# Nanobody mutations at the interface with a YlxR family protein

The target is a YlxR family protein from Actinomycetota.

Target sequence: MTAPERTCVGCGRKAPQLELLRFTVEAGALAPGRLNPGRGAYTCRRLACFERAVDRRAFARVLRRTVWVDPALARLYTGT

Starting nanobody, numbered sequentially along its chain: EVQLVESGGGLVQPGGSLTLSCAASGFTFTDSALAWYRQAPGKKRELVAGVGILGSTKYMDSVKGRFTISRDNAKNSVYLQMNSLRAEDTAVYYCAAIAILNPEASRRYWGQGTLVTVSS

Co-folded model of the target and the binder:
């Protein structure tokens, strides 16, 4: 029996969904939220994975939309 | 109680200008990304312009060079300067705040909207 897995859009690692941060598109903007409805994109909880995903425009590719990414979303990765 | 109150909408001729304002209260303004959205009759609400917590901006392609978003954290306000208005800019404009620092669920707050009509 396997847990649901998702691929980090930053580094490509597969991991159980609960180990990853989840993002959705909310009216054209990237928004965090494990519970948000709709198509999701996932990263490891590491800042480097978020930064790589932004640099490679991976969120727009995976979510299949143009998406606004507020740089302050990096703060989700630096919390305690 | 969260409030976002838009003002500044109205009737304007093509090529004209308007400034929309949005006064916010009831949440930590400096921890939110701010945006203007618009919705024309029969269409989906779309992001027009956004300004991030650190001041970065984003504009939809059709408004680049014509619209400018700004925020004033001292006044808890966000503005949309709209220049060179066109008929296709006619819509109800909504101020929105996005509290983006909760990984379980983002919170979005919406104003009631202000109507902008661009007509000959």
């Amino acid at each position: 029996m396997t847990a649901p897995e998702r691929t980090c859009v930053g580094c490509g690692r597969k991991a159980p969904q609960l180990e990853l941060l989840r993002f959705t598109v909310e009216a054209g903007a990237l928004a965090p939220g494990r519970l948000n409805p709709g198509r999701g994109a996932y990263t490891c909880r590491r800042l480097a994975c978020f930064e790589r995903a932004v640099d490679r425009r991976a969120f727009a590719r995976v979510l299949r939309r143009t998406v606004w990414v507020d740089p302050a979303l990096a703060r989700l990765y630096t919390g305690t | 109680e969260v409030q976002l109150v838009e003002s500044g909408g109205g009737l304007v001729q093509p090529g004209g200008s308007l400034t929309l304002s949005c006064a916010a209260s009831g949440f930590t303004f400096t921890d939110s990304a701010l945006a203007w959205y618009r919705q024309a009759p029969g269409k989906k609400r779309e992001l027009v312009a956004g300004v991030g917590i650190l001041g970065s901006t984003k504009y939809m392609d059709s408004v680049k060079g014509r619209f400018t978003i700004s925020r004033d954290n001292a006044k808890n306000s966000v503005y949309l300067q709209m220049n060179s208005l066109r008929a296709e800019d006619t819509a109800v404009y909504y101020c929105a705040a996005i509290a983006i620092l909760n990984p379980e669920a983002s919170r979005r707050y919406w104003g009631q909207g202000t109507l902008v009509t661009v007509s000959s």

Every structure and binding outcome here is a computed prediction, not a measurement.

## Around target W68

Problem: The starting design is the first reference. What does the binder mutation A33H do?

Solution: Predicted affinity is essentially unchanged, so the reference stays. Histidine lies against target W68, as alanine does, and its ring brings no evident advantage.

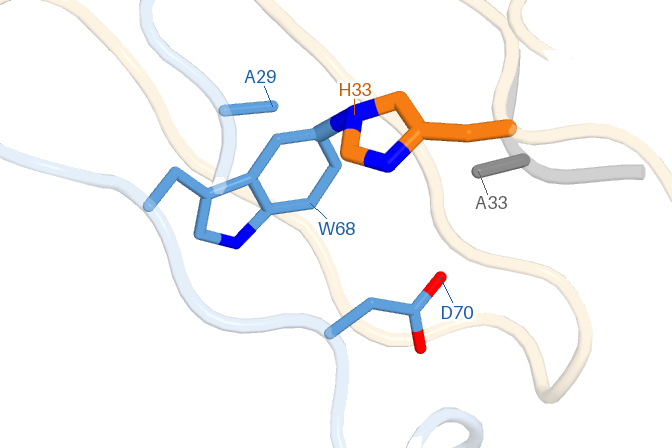
A33H beside target A29, W68 and D70, with the old side chain gray, the new one orange and target residues blue. Throughout, dashed lines are the polar contacts of just the one model drawn; the text goes by what most predictions agree on, which may be fewer bonds.

Problem: How does K58Y, in CDR2, compare with the reference?

Solution: Predicted affinity rises sharply, and this candidate becomes the reference. Both residues meet target W68, but tyrosine plausibly offers the indole a better surface than flexible, charged lysine. Binder L47, P103 and W110 also gain contacts with target G28, L76 and A27, respectively.

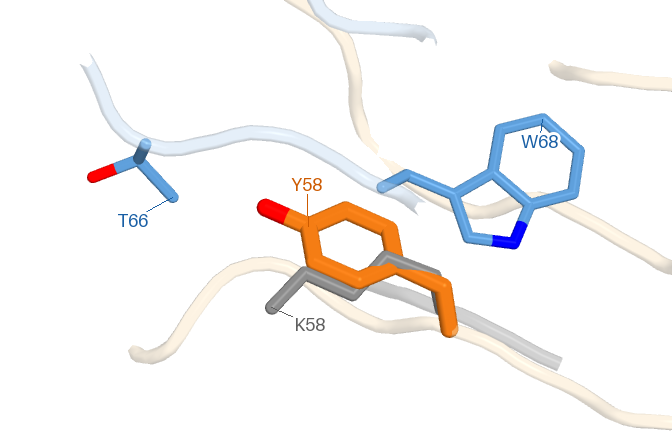
K58Y with target T66 and W68.

Problem: What follows from G50F/S106K, in CDR2 and CDR3?

Solution: Predicted affinity is far lower, and the candidate cannot be placed reliably. In the reference, binder G50 grazes target W68, while binder S106 hydrogen-bonds to target P32 and N36. Either larger side chain might crowd the interface, but their effects cannot be separated.

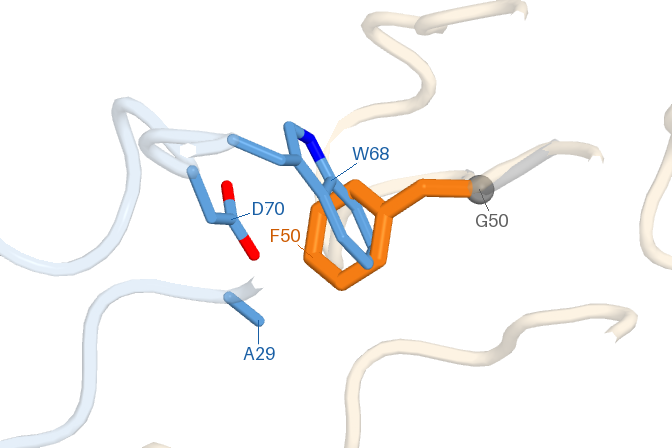
G50F laid onto the earlier design's pose, with target A29, W68 and D70.

Problem: What is the effect of Y58L?

Solution: Predicted affinity falls steeply, so tyrosine stays. Leucine still reaches target W68, but binder L47, L54 and W110 lose their contacts with target G28, A72 and A27. This suggests that position 58 influences how the wider surface settles.

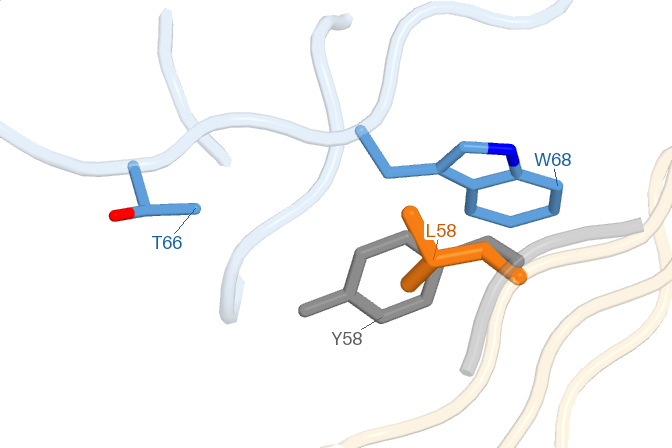
Y58L with target T66 and W68.

## The target helix and its neighbors

Problem: How does A33M/P103N, spanning CDR1 and CDR3, fare?

Solution: Predicted affinity is higher, and both mutations enter the reference. Methionine keeps alanine's contact with target W68 and extends to D70. Asparagine gives up proline's backbone hydrogen bonds to target G33 and R34, keeps the contact with L76 and adds L21.

Elsewhere, binder S56 gains a hydrogen bond to target D70, and binder E104 gains a salt bridge to target R45 while losing its backbone bond to L35. Neither mutation can take the credit alone.

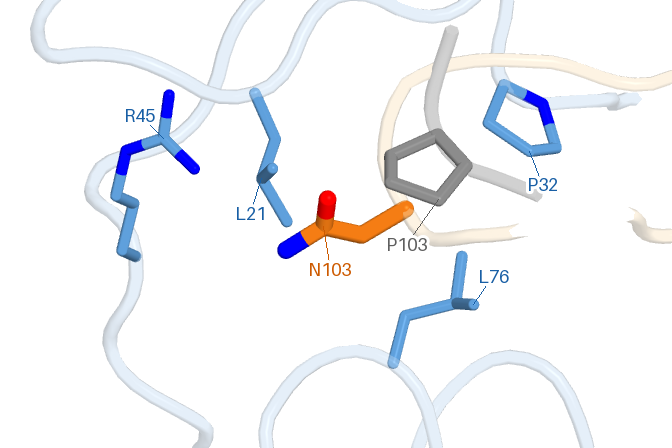
P103N with target L21, P32, R45 and L76.

Problem: What happens when D31N removes a charge from CDR1?

Solution: Predicted affinity holds about level, and the reference keeps aspartate. That residue has no lasting target contact, and asparagine only brushes target R75, so the position appears peripheral.

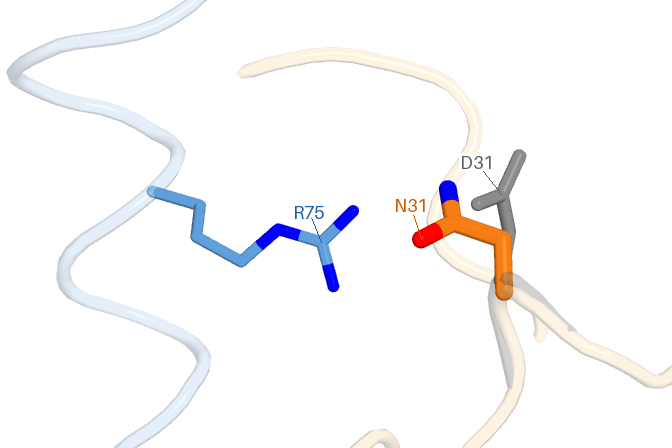
D31N with target R75.

Problem: What does G50V/I53F do in CDR2?

Solution: Predicted affinity falls. Phenylalanine retains isoleucine's backbone hydrogen bond to target D70 and contact with A72, and adds packing against D70 and L73. Valine rests against target W68, which glycine hardly reaches, but binder M33 loses both W68 and D70. The added bulk may displace useful packing, though either mutation could be responsible.

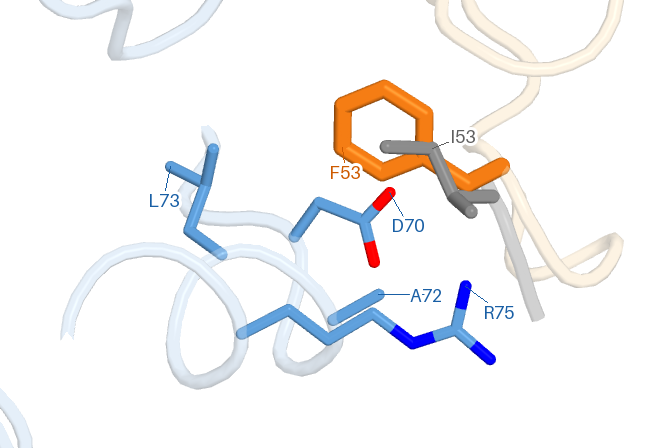
I53F with target D70, A72, L73 and R75.

Problem: How does I53W fare on its own?

Solution: This candidate has lower predicted affinity. Tryptophan preserves the bond to target D70 and the contact with A72, and reaches R75, but binder I100 loses target L73. A large ring may fit less well beside the helix than compact isoleucine.

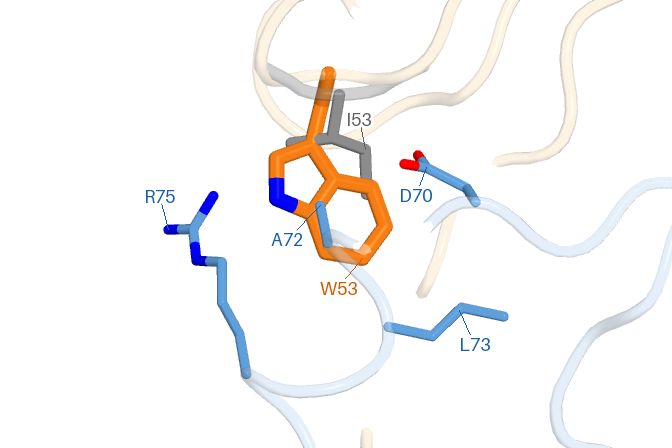
I53W with target D70, A72, L73 and R75.

Problem: What if I53D puts a negative charge there?

Solution: Predicted affinity falls. Aspartate forms a salt bridge with target R75 but sits near the like charge of target D70. Isoleucine's backbone bond and its contact with target A72 disappear. Repulsion and lost contacts probably outweigh the new ion pair.

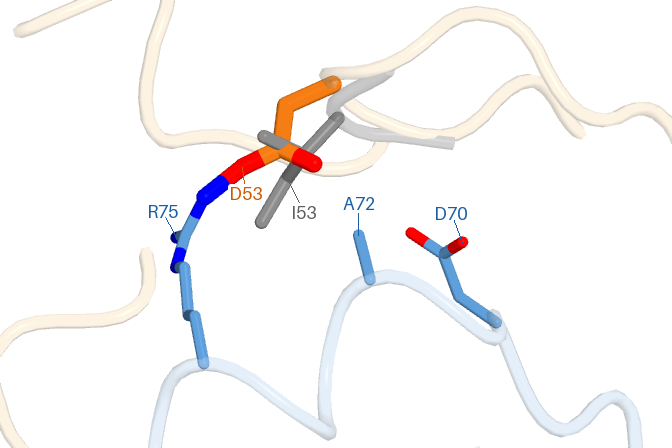
I53D with target D70, A72 and R75.

Problem: How does I53N/A105P compare?

Solution: Predicted affinity is much lower, with no dependable model of the complex, so I53 and A105 remain. Asparagine makes the side chain facing target A72 polar, while proline could constrain CDR3 where alanine skims target P32. Either or both may be at fault.

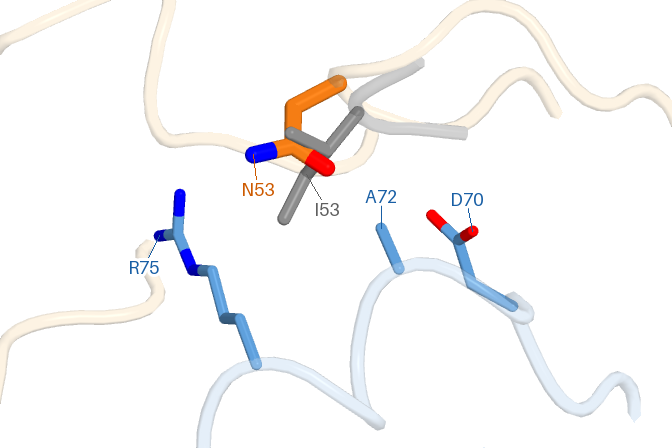
I53N with target D70, A72 and R75.

## From target E26 across to A72

Problem: Binder R108, in CDR3, forms a salt bridge with target E26. What does R108I do?

Solution: Predicted affinity rises, making this candidate the reference. The salt bridge is gone, and isoleucine only grazes target E26 and A27, so the contacts do not explain the gain. In general, a salt bridge may contribute little once the cost of stripping water from its charges is paid.

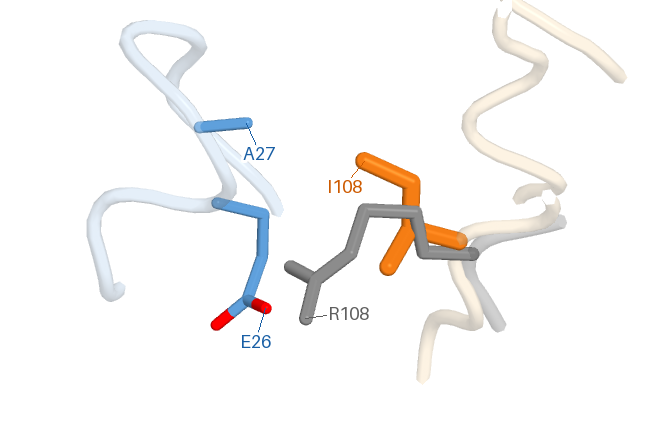
R108I with target E26 and A27.

Problem: What comes of L54I in CDR2?

Solution: There is no appreciable change in predicted affinity, and leucine stays. Both isomers lie against target A72, which apparently accepts either branching pattern.

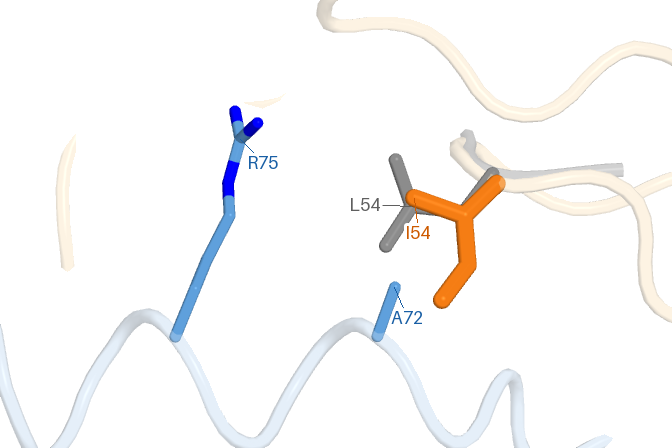
L54I with target A72 and R75.

Problem: What is the effect of A35W in CDR1?

Solution: Predicted affinity falls sharply. Alanine scarcely meets target W68, whereas tryptophan presses against both W68 and A29. However, binder L47 loses target W68, binder S56 loses its bond to target D70, and binder I100 loses target L73. The indole seems to make room for itself at the expense of existing contacts.

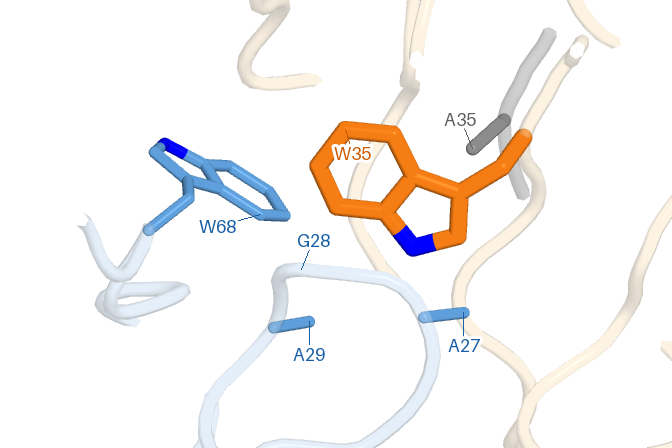
A35W with target A27, G28, A29 and W68.

Problem: How does Y58I compare with the reference?

Solution: Predicted affinity is about the same, and tyrosine is retained. Isoleucine maintains the contact with target W68, although binder S56 loses target P71. A ring is therefore not essential in this setting. The contrast with Y58L could reflect side-chain shape or the mutations adopted since then.

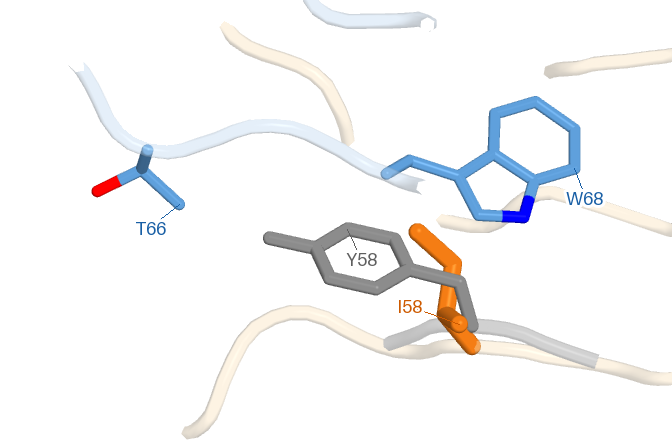
Y58I with target T66 and W68.

## CDR3 along target P32 to N36

Problem: What does N103P/I108L do?

Solution: Predicted affinity is lower, and neither mutation is kept. Proline exchanges asparagine's contacts with target L21 and L76 for a backbone bond to R34. Leucine brushes target A27, where isoleucine also grazes E26.

New hydrogen bonds form to target L35 and N36, but binder E104 loses its salt bridge to target R45 and binder S56 its bond to target D70. This partly reverses the changes seen with A33M/P103N, suggesting a role for N103 without isolating it.

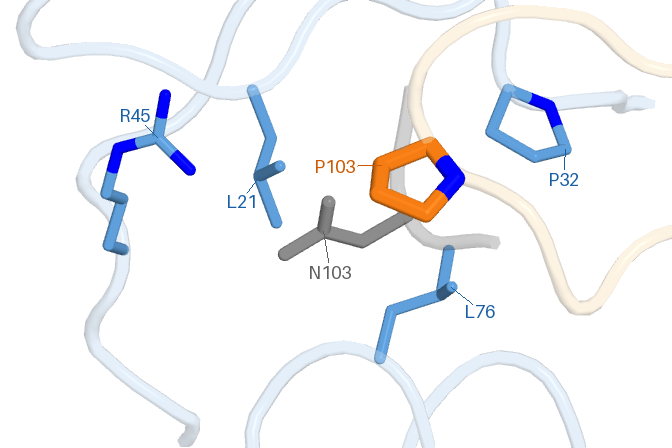
N103P with target L21, P32, R45 and L76.

Problem: What follows from I100T/S106T?

Solution: Predicted affinity falls, leaving the reference in place. Binder T100 keeps isoleucine's contact with target P32 but loses L73. Binder T106 still hydrogen-bonds to the backbone of target P32 and gains contacts with A31 and N36, but lacks serine's backbone-to-backbone bond. Binder N103 also loses target L21 and L76. Reduced nonpolar packing may explain the fall, which cannot be assigned to either mutation alone.

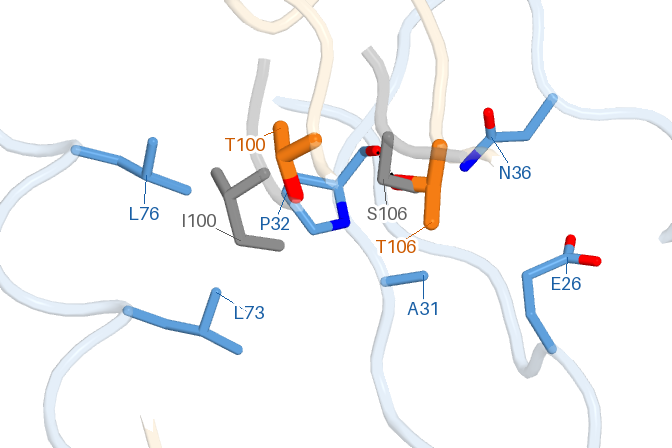
I100T/S106T with target E26, A31, P32, N36, L73 and L76.

## The interface as a whole

The best candidate overall carries A33M/K58Y/P103N/R108I. Its predicted affinity is far higher than the starting design's, and its interface is modelled with confidence.

Final sequence: EVQLVESGGGLVQPGGSLTLSCAASGFTFTDSMLAWYRQAPGKKRELVAGVGILGSTYYMDSVKGRFTISRDNAKNSVYLQMNSLRAEDTAVYYCAAIAILNNEASRIYWGQGTLVTVSS

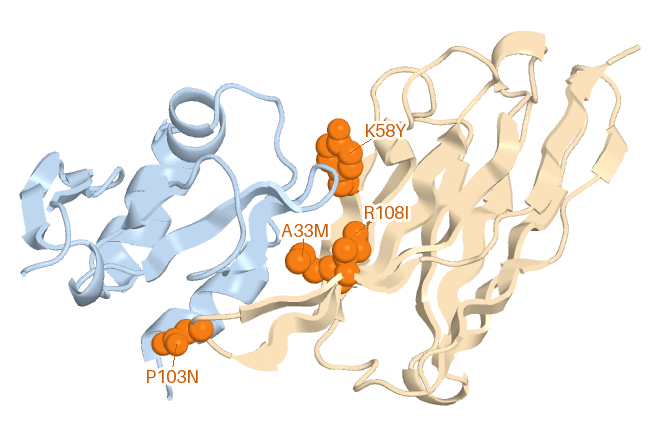
The final complex, with the target pale blue, the binder pale orange and side chains that differ from the start as orange spheres.

The predictions favor a binder that surrounds target W68 with largely nonpolar side chains: M33, L47 and Y58, with isoleucine a comparable option at 58 in the final setting. Against target A72, they favor isoleucine at binder position 53 and either leucine or isoleucine at 54. Binder S56 supplies a hydrogen bond to target D70, while the framework aromatics Y37 and W110 cover target A27.

In CDR3, the favored arrangement has hydrophobic I100 against target P32 and L73, N103 against target L21 and L76, acidic E104 paired with target R34 and R45, and small S106 bonded to the backbone of target P32. Isoleucine is preferred to arginine at binder position 108.

The predictions argue against tryptophan at binder position 35, tryptophan or aspartate at 53, and lysine or leucine at 58. Larger residues at 50 and 106, threonine at 100 and proline at 105 also warrant caution, although each appears only alongside another mutation.